# Reshaping a minibinder against purine-nucleoside phosphorylase

A phenylalanine on a strand is the lone aromatic residue at this site on bacterial purine-nucleoside phosphorylase. Around it lie aliphatic side chains, glycine-containing loops and several polar residues.

Target sequence: MIGISACLTGIACRYDGRSNLVQPLDQLIQQGKAIAFCPEVLGGLTTPREPAEIVGGTAEDVWSGTAKVMTVSGEDVTESFKAGALVALEQAQQAKITVAVLKANSPSCGSQMVYDGTFSGNKIIGSGLTAALFRQNHIQVVDEHTCDFLLE

The binder has 72 residues and meets the site with two helices joined by a loop.

Starting binder sequence: GKLRRKRRRIKEIIQNAKVQIKQIIILIKNLIRYIKSGKESKKTIIQYANIIIGFINRLIRYLKYQLKELAQ

A model of the two together, with the target as the first chain:
């Protein structure tokens, strides 16, 4: 079973209230080969919502308690992001998901890059909270730019 | 043989549907919380409800596809 970030299937659950439909990924949902989820919305965050970035470290540092997820206005949303990632992991394990296509660059779902915590548009190498949690639990994480091998 | 494979397939479909239903229930509980809090705009509440409808439609499409495959 494949997991897919819901915004990549046309659900408007991004922080800005938009989707990012990738037609071949939505076709996997239609065929029953994939299940869609949105960790941030599962964690109780609204759409639209303020942009958020990981501040003070890596996603792993957030899980260990030494870094945070903050909104641009300075609201601490760490517990919402953690709760959403844990719910997503439970759903993935129950569905026997072994690979997930997560939305690139997100503080929750980023597979390779995240924003640097300065709210300046700068990206650094790193993963989101959900991506890091999934990898620790033996779920492969890719994004919409690296998922072609799933679309044969 | 064939009956055993069909029963296994039905169990898999039910388990996957349960996962999707559990997710929808979580989203509905979140929506109720937002309405009761009074902190979210009407536009945000409606957008969240449309997300829930999106997941419900995904579940319906999944079930229709799987029932069609079982009938073959």
């Amino acid at each position: 079973m494949i997991g897919i970030s819901a915004c990549l299937t046309g659900i408007a659950c991004r922080y800005d209230g938009r989707s990012n439909l990738v037609q071949p990924l939505d076709q996997l949902i239609q065929q029953g080969k994939a299940i869609a989820f949105c960790p941030e919305v599962l964690g109780g965050l609204t759409t639209p919502r303020e942009p958020a970035e990981i501040v003070g470290g890596t996603a792993e540092d957030v899980w260990s308690g030494t870094a945070k997820v903050m909104t641009v206005s300075g609201e601490d949303v760490t517990e919402s992001f953690k709760a959403g990632a844990l719910v997503a992991l439970e759903q993935a394990q129950q569905a026997k998901i072994t690979v997930a296509v997560l939305k690139a660059n997100s503080p929750s779902c980023g597979s390779q890059m995240v924003y640097d915590g300065t709210f300046s548009g700068n990206k650094i190498i790193g993963s989101g909270l959900t991506a890091a949690l999934f990898r620790q639990n033996h779920i492969q994480v890719v994004d919409e730019h690296t998922c072609d091998f799933l679309l044969e | 043989g064939k009956l055993r494979r069909k029963r296994r397939r039905i169990k898999e479909i039910i388990q996957n549907a349960k996962v999707q239903i559990k997710q929808i229930i979580i989203l509905i509980k979140n929506l109720i919380r937002y309405i009761k809090s009074g902190k979210e705009s009407k536009k945000t509440i409606i957008q969240y409800a449309n997300i829930i409808i999106g997941f419900i439609n995904r579940l319906i499409r999944y079930l229709k596809y799987q029932l069609k495959e079982l009938a073959q």

All structures here are computed, and every verdict on binding is a prediction from a modelled interface, not a measurement. Each design makes substitutions in the running best binder and is compared with it.

## Glutamate 40 to arginine

What does reversing a charge in the binder's loop do? The substitution is predicted to be harmless. Glu40 only grazes the target's Thr46, and arginine finds no lasting partner, so charge here seems to matter little. The starting design remains the running best.

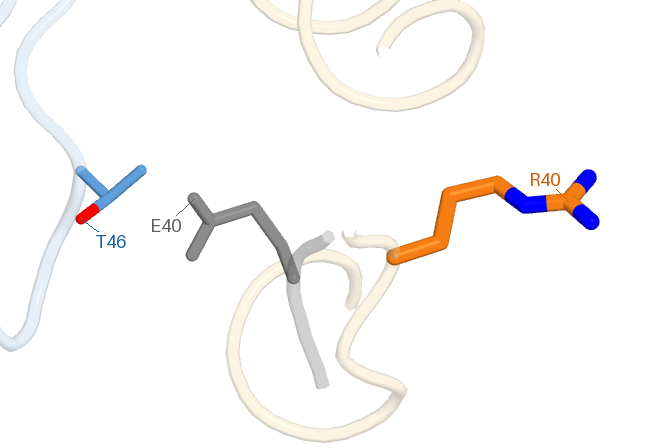
Glutamate 40 to arginine beside target Thr46, with the old side chain gray, the new one orange and the target blue. The close-ups each come from a single predicted structure, whose polar contacts are dashed; the text goes by what most predictions agree on, which may be fewer bonds.

## Tyrosine 34 to glutamate

How does an acid fare in place of this ring on helix 1? Predicted binding is about the same, and tyrosine stays. Tyr34 hydrogen-bonds to the target backbone at Gly44 and Leu45 and rests against Gly44 and Thr46. Glutamate keeps only the Thr46 contact, suggesting that those bonds add little.

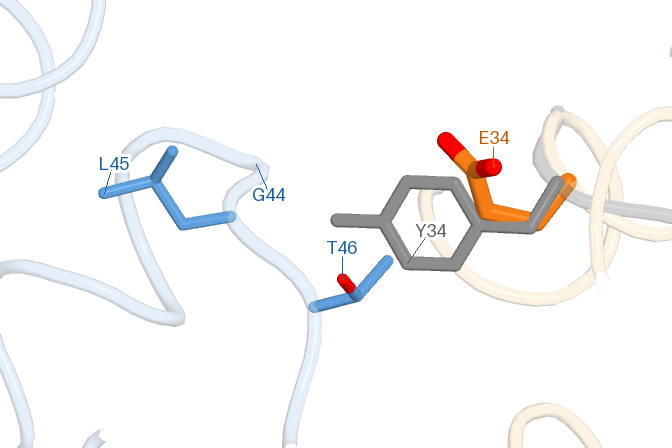
Tyrosine 34 to glutamate, with target Gly44, Leu45 and Thr46.

## Isoleucine 26 to arginine and arginine 33 to tyrosine

What happens when helix 1 gains one arginine and loses another? The design is a poorer predicted binder and is set aside. Ile26 lies against the target's Leu42, whereas arginine bonds to that residue's backbone and reaches Val87. At binder position 33, a faint touch on target Gly44 disappears. Placing a charge among nonpolar side chains may be the cost, but neither substitution is tested alone.

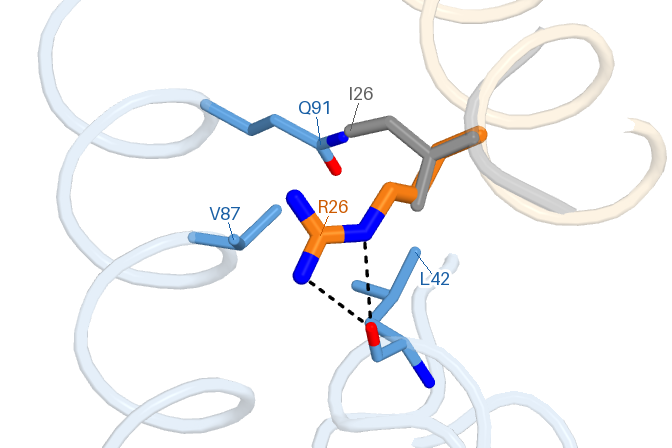
Isoleucine 26 to arginine, with target Leu42, Val87 and Gln91.

## Glutamine 23 to arginine

What if this amide on helix 1 becomes longer and charged? The substitution is predicted to be very harmful and is dropped. Gln23 hydrogen-bonds to the backbone of target Ala36 while nestling among Phe37, Leu42 and Gln91. With arginine, the binder cannot be placed reliably on the target. The enclosed spot probably suits a neutral amide better than a bulky cation.

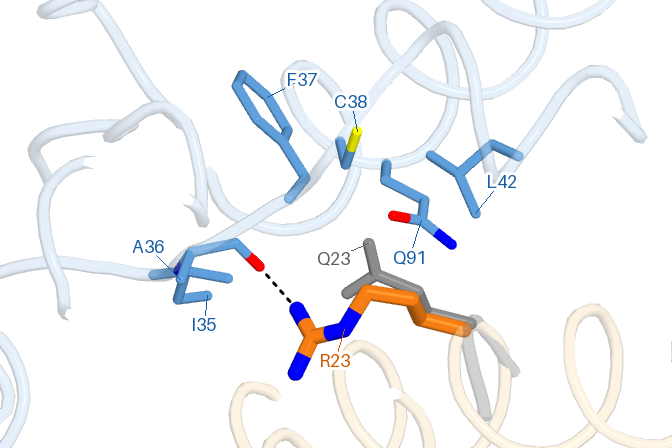
Glutamine 23 to arginine, with target Ala36, Phe37, Leu42 and Gln91.

## Asparagine 30 to serine and phenylalanine 55 to valine

What comes of shrinking one side chain on each helix? The result is a far poorer predicted binder, so neither substitution is kept. Asn30 bonds to the backbone of target Val41, and Phe55 covers the target's Ala6, Ile11, Ala36 and Phe37. The new complex is too uncertain to read contacts from. Valine may be too short for that nonpolar patch, though serine could share the blame.

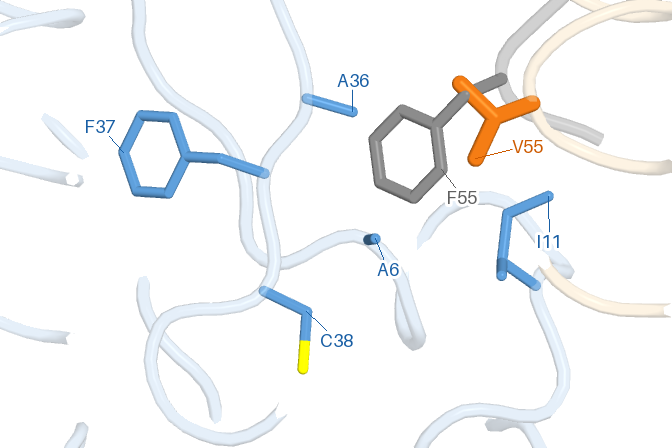
Phenylalanine 55 to valine, with target Ala6, Ile11, Ala36 and Phe37.

## Phenylalanine 55 to methionine

How does a flexible chain compare with this ring on helix 2? Methionine is predicted to be harmless, leaving the running best unchanged. Of the target patch under Phe55, it merely brushes Ile11, while binder Gln23 and Tyr62 gain hydrogen bonds. An aromatic ring appears optional, although methionine's sparse contacts do not explain why it suffices.

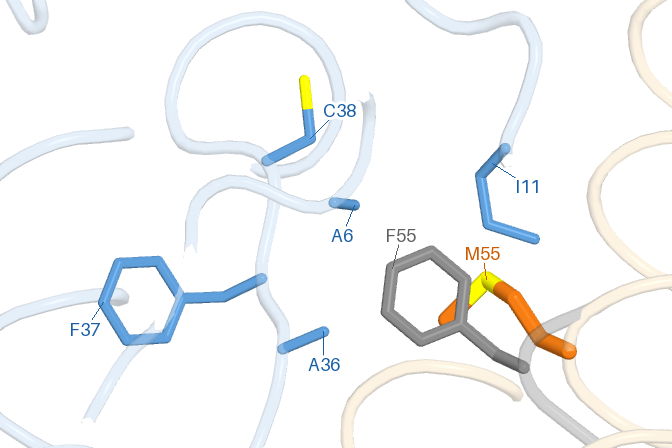
Phenylalanine 55 to methionine, with target Ala6, Ile11, Ala36 and Phe37.

## Phenylalanine 55 to tryptophan

What does a larger ring do here? Tryptophan is predicted to be harmful and is not kept. It touches the same target residues as phenylalanine, but binder Val19 loses target Ala95 and binder Gln47 loses target Thr47. Methionine loses those too, without penalty, so they cannot be the whole explanation. The extra bulk may simply fit less comfortably.

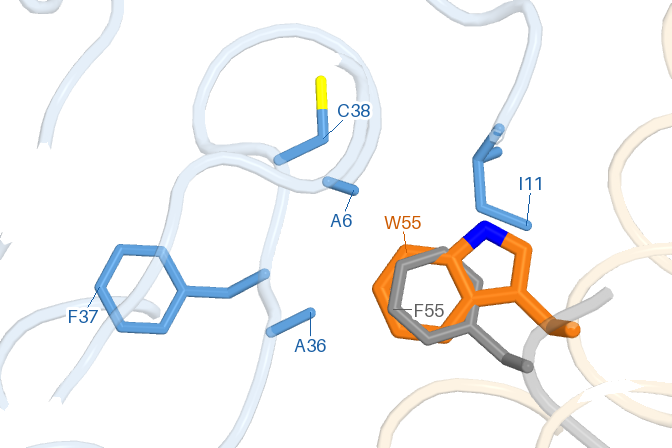
Phenylalanine 55 to tryptophan, with target Ala6, Ile11, Ala36 and Phe37.

## Arginine 58 to threonine

What if this long, charged residue on helix 2 becomes short and neutral? Predicted binding hardly moves, and arginine stays. Arg58 hydrogen-bonds to target Thr9, lies along Ile11 and Ile29, and forms a salt bridge with Asp26. Threonine only skims the two isoleucines. Arginine's polar bonds may barely repay the cost of taking it out of water.

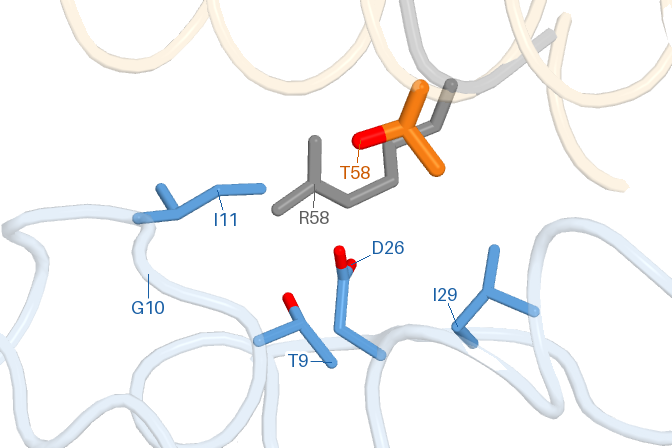
Arginine 58 to threonine, with target Thr9, Ile11, Asp26 and Ile29.

## Phenylalanine 55 to tyrosine

What difference does a hydroxyl on the ring make? It gives a poorer predicted binder, so Phe55 remains. Tyrosine holds on to target Ile11 but loses Ala6, Ala36 and Phe37, and binder Gln23 also parts from Phe37. The nonpolar patch may offer the hydroxyl neither room nor a partner.

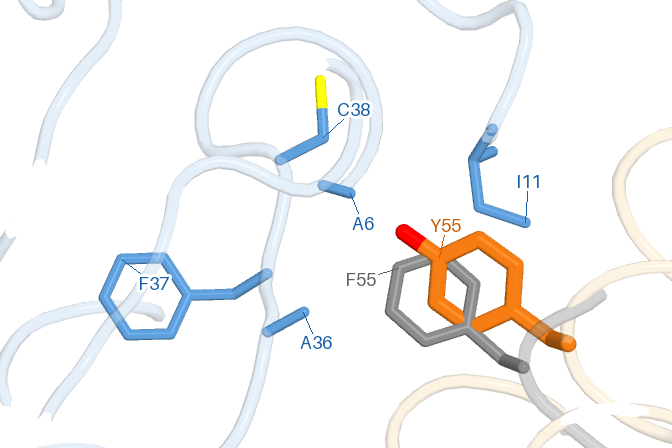
Phenylalanine 55 to tyrosine, with target Ala6, Ile11, Ala36 and Phe37.

## Glutamine 47 to glycine and tyrosine 65 to arginine

How do substitutions toward opposite ends of helix 2 combine? Together they are predicted to be harmful, and both are dropped. Glycine gives up Gln47's bond to the backbone of target Ala12 and its contact with Thr47. Arg65 keeps tyrosine's contact with target Gln31 and adds Gln30. The lost contacts and glycine's tendency to loosen helices are plausible causes, but the two effects cannot be separated.

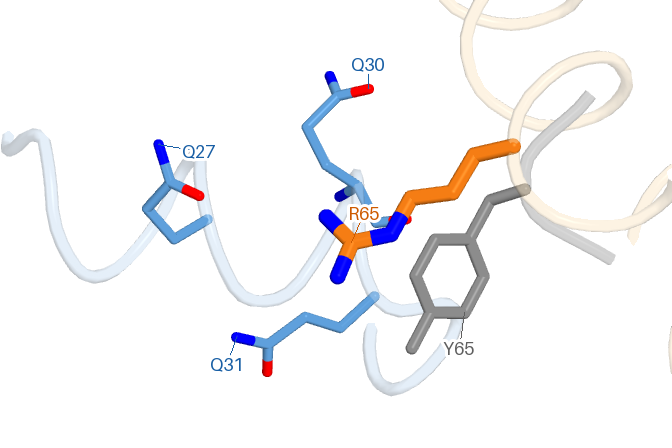
Tyrosine 65 to arginine, with target Gln27, Gln30 and Gln31.

## Tyrosine 48 to asparagine

What happens when a small amide replaces this ring on helix 2? The design is a better predicted binder and becomes the running best. Tyr48 touches target Val41 and bonds to its backbone; asparagine makes both kinds of contact with Thr47 instead. An amide can donate and accept hydrogen bonds, and its short reach may suit this target loop.

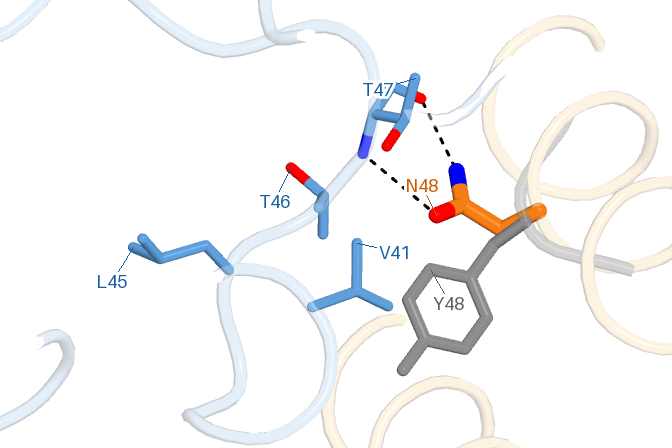
Tyrosine 48 to asparagine, with target Val41, Leu45, Thr46 and Thr47.

## Leucine 27 to methionine and asparagine 48 to tyrosine

What if tyrosine returns alongside a methionine on helix 1? The pair is predicted to be harmful, so Leu27 and Asn48 stay. Met27 keeps leucine's contact with target Val41 but loses Leu42, and Tyr48 trades the bond to target Thr47 for contact with Val41. Undoing the previous gain probably contributes, while methionine's share is unknown.

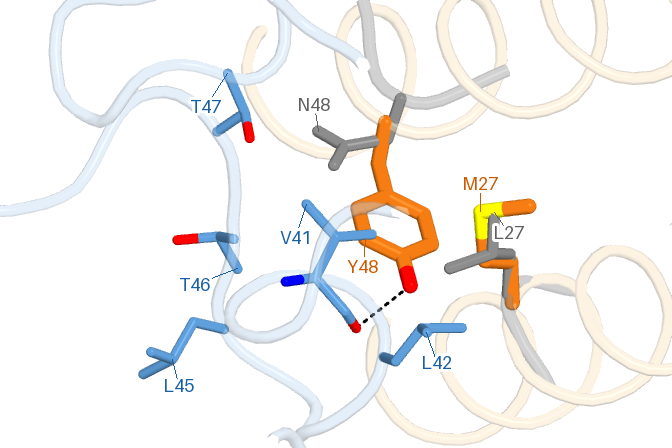
Leucine 27 to methionine and asparagine 48 to tyrosine, with target Val41, Leu42 and Thr47.

## Glutamine 15 to arginine

How does a positive charge fare earlier in helix 1? It is predicted to be helpful, and Arg15 joins Asn48 in the running best. Glutamine scarcely reaches target Gln94, whereas arginine bonds to its backbone and lies against Lys96. The longer reach apparently outweighs any repulsion from that lysine.

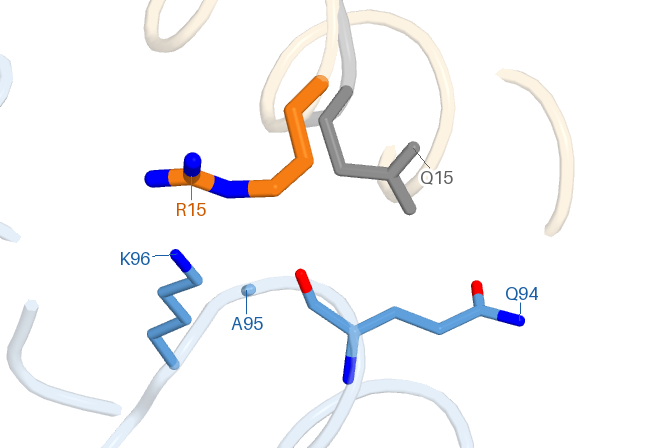
Glutamine 15 to arginine, with target Gln94, Ala95 and Lys96.

## Phenylalanine 55 to glutamine

What does a polar chain of roughly methionine's size do at this position? This design is a poorer predicted binder and is discarded. In the running best, Phe55 meets target Ala6, Ile11 and Phe37; glutamine retains only Ile11. Since methionine is tolerated, albeit in an earlier background, polarity is a likelier problem than the missing ring.

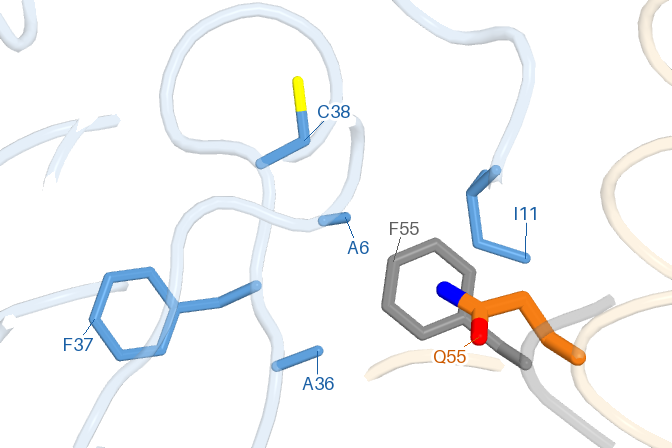
Phenylalanine 55 to glutamine, with target Ala6, Ile11, Ala36 and Phe37.

## Isoleucine 51 to valine

Does one carbon fewer matter here on helix 2? The substitution is predicted to be harmless, though it is not adopted. Valine keeps isoleucine's contacts with target Cys13 and Thr47 and loses Ile11 and Ala12, while binder Asn48 picks up target Thr46. A smaller branched, nonpolar residue seems sufficient.

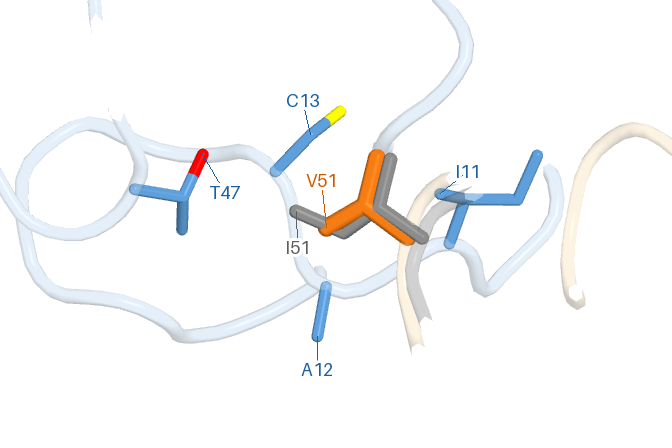
Isoleucine 51 to valine, with target Ile11, Ala12, Cys13 and Thr47.

## Valine 19 to leucine and glycine 54 to tyrosine

What follows from adding bulk to both helices? Predicted binding stays level, and the running best stands. Leu19 adds target Ile35 to valine's contacts with Gln91, Gln94 and Ala95. Tyr54 leans on target Ile11, which glycine hardly meets, and bonds to the Thr9 backbone. Binder Arg15, however, loses its hydrogen bond and its packing, which may cancel the gains.

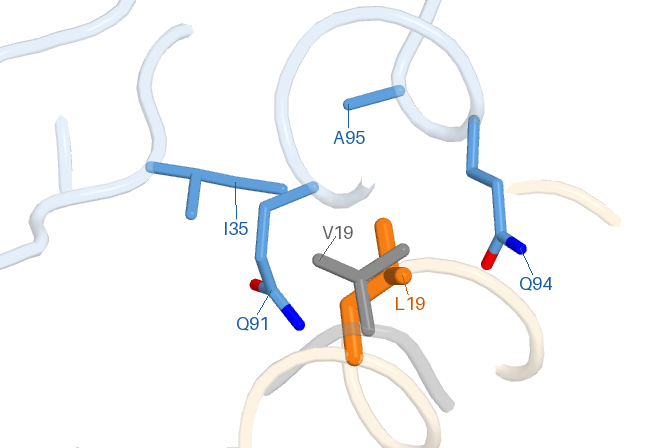
Valine 19 to leucine, with target Ile35, Gln91, Gln94 and Ala95.

## Valine 19 to phenylalanine

How does an aromatic ring fare at this helix 1 position? It is predicted to be harmful, so valine stays. Phenylalanine gains target Ile35 but loses Gln91, and binder Arg15 and Asn16 both lose contacts. The rigid ring may crowd its neighbours, although Arg15 suffers similarly in the leucine design without a net penalty.

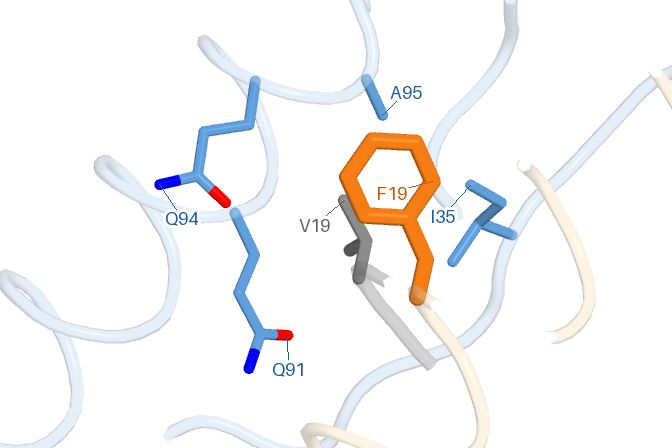
Valine 19 to phenylalanine, with target Ile35, Gln91, Gln94 and Ala95.

## Asparagine 30 to phenylalanine and arginine 58 to glutamine

What do a ring on helix 1 and an amide on helix 2 do together? They make a better predicted binder, and both enter the running best. Phe30 exchanges asparagine's bond to the target's Val41 backbone for contact with Leu42, Gly43 and Gly44. Gln58 loses the salt bridge to target Asp26 but still bonds to Thr9 and touches Ile11 and Ile29. Glycines leave backbone exposed for a flat ring to cover, which may explain the gain, but neither substitution can be credited alone.

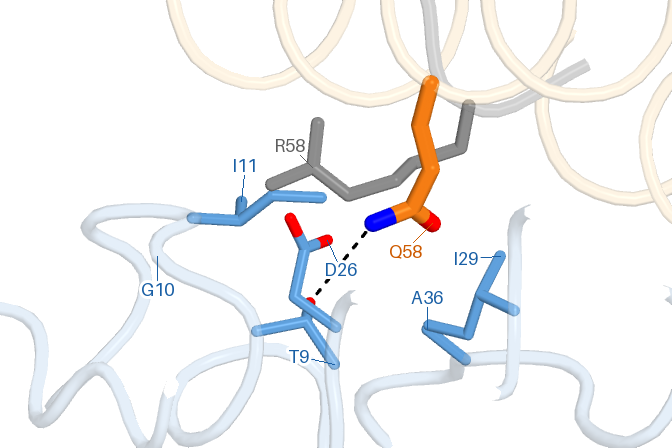
Arginine 58 to glutamine, with target Thr9, Ile11, Asp26 and Ile29.

## Tyrosine 62 to leucine

What if this ring late in helix 2 becomes aliphatic? Leucine is predicted to be harmless but brings no gain, so tyrosine stays. Tyr62 rests on target Gly32, while leucine makes only glancing contacts from Ile29 to Gly32. This edge of the interface appears undemanding.

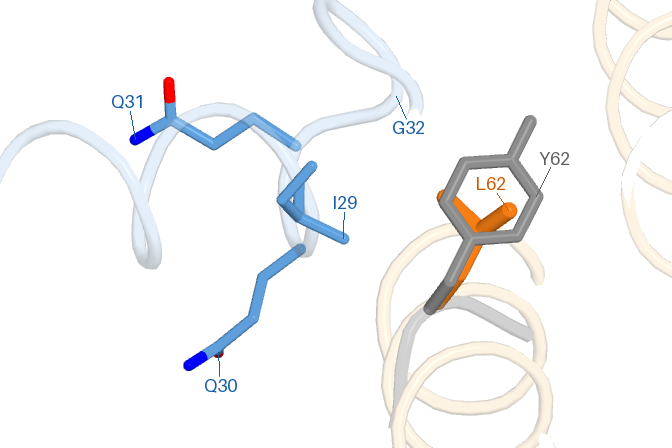
Tyrosine 62 to leucine, with target Ile29, Gln30, Gln31 and Gly32.

## The resulting binder

The best design overall combines glutamine 15 to arginine, asparagine 30 to phenylalanine, tyrosine 48 to asparagine and arginine 58 to glutamine. It is a far better predicted binder than the start, and its interface is modelled with confidence.

Final binder sequence: GKLRRKRRRIKEIIRNAKVQIKQIIILIKFLIRYIKSGKESKKTIIQNANIIIGFINQLIRYLKYQLKELAQ

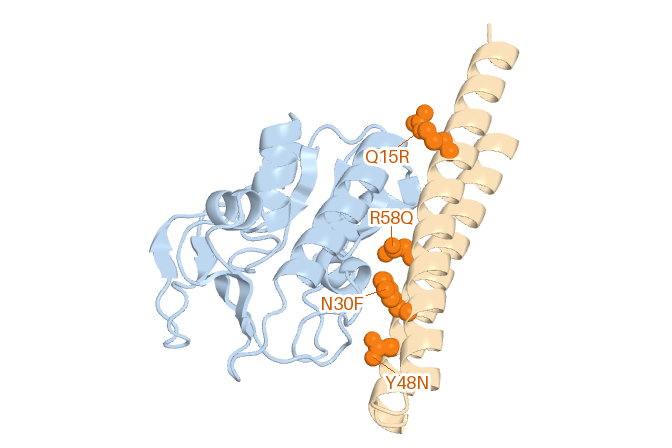
The whole final complex, with the target pale blue, the binder pale orange and the side chains that differ from the start as orange spheres.

## What this target wants from a binder

At the centre, the predictions favor glutamine at binder position 23, bonded to the backbone of target Ala36, and a medium-sized nonpolar residue at 55, either phenylalanine or methionine. Around them, binder Leu27 covers target Val41 and Leu42, isoleucine or valine serves at 51, and a modest aliphatic residue suits 19.

Farther out, they favor asparagine at 48 against the target's Thr47 and arginine at 15 beside its Lys96. Phenylalanine at 30 and glutamine at 58 are favored as a pair. Binder positions 34, 40, 58 and 62 each tolerate a substitution that sheds contacts, so a modelled contact need not be an important one.

The predictions argue against arginine at 23, phenylalanine at 19, and larger or more polar residues at 55. Arginine at 26, glycine at 47 and valine at 55 also deserve caution, though each appears only alongside a second substitution.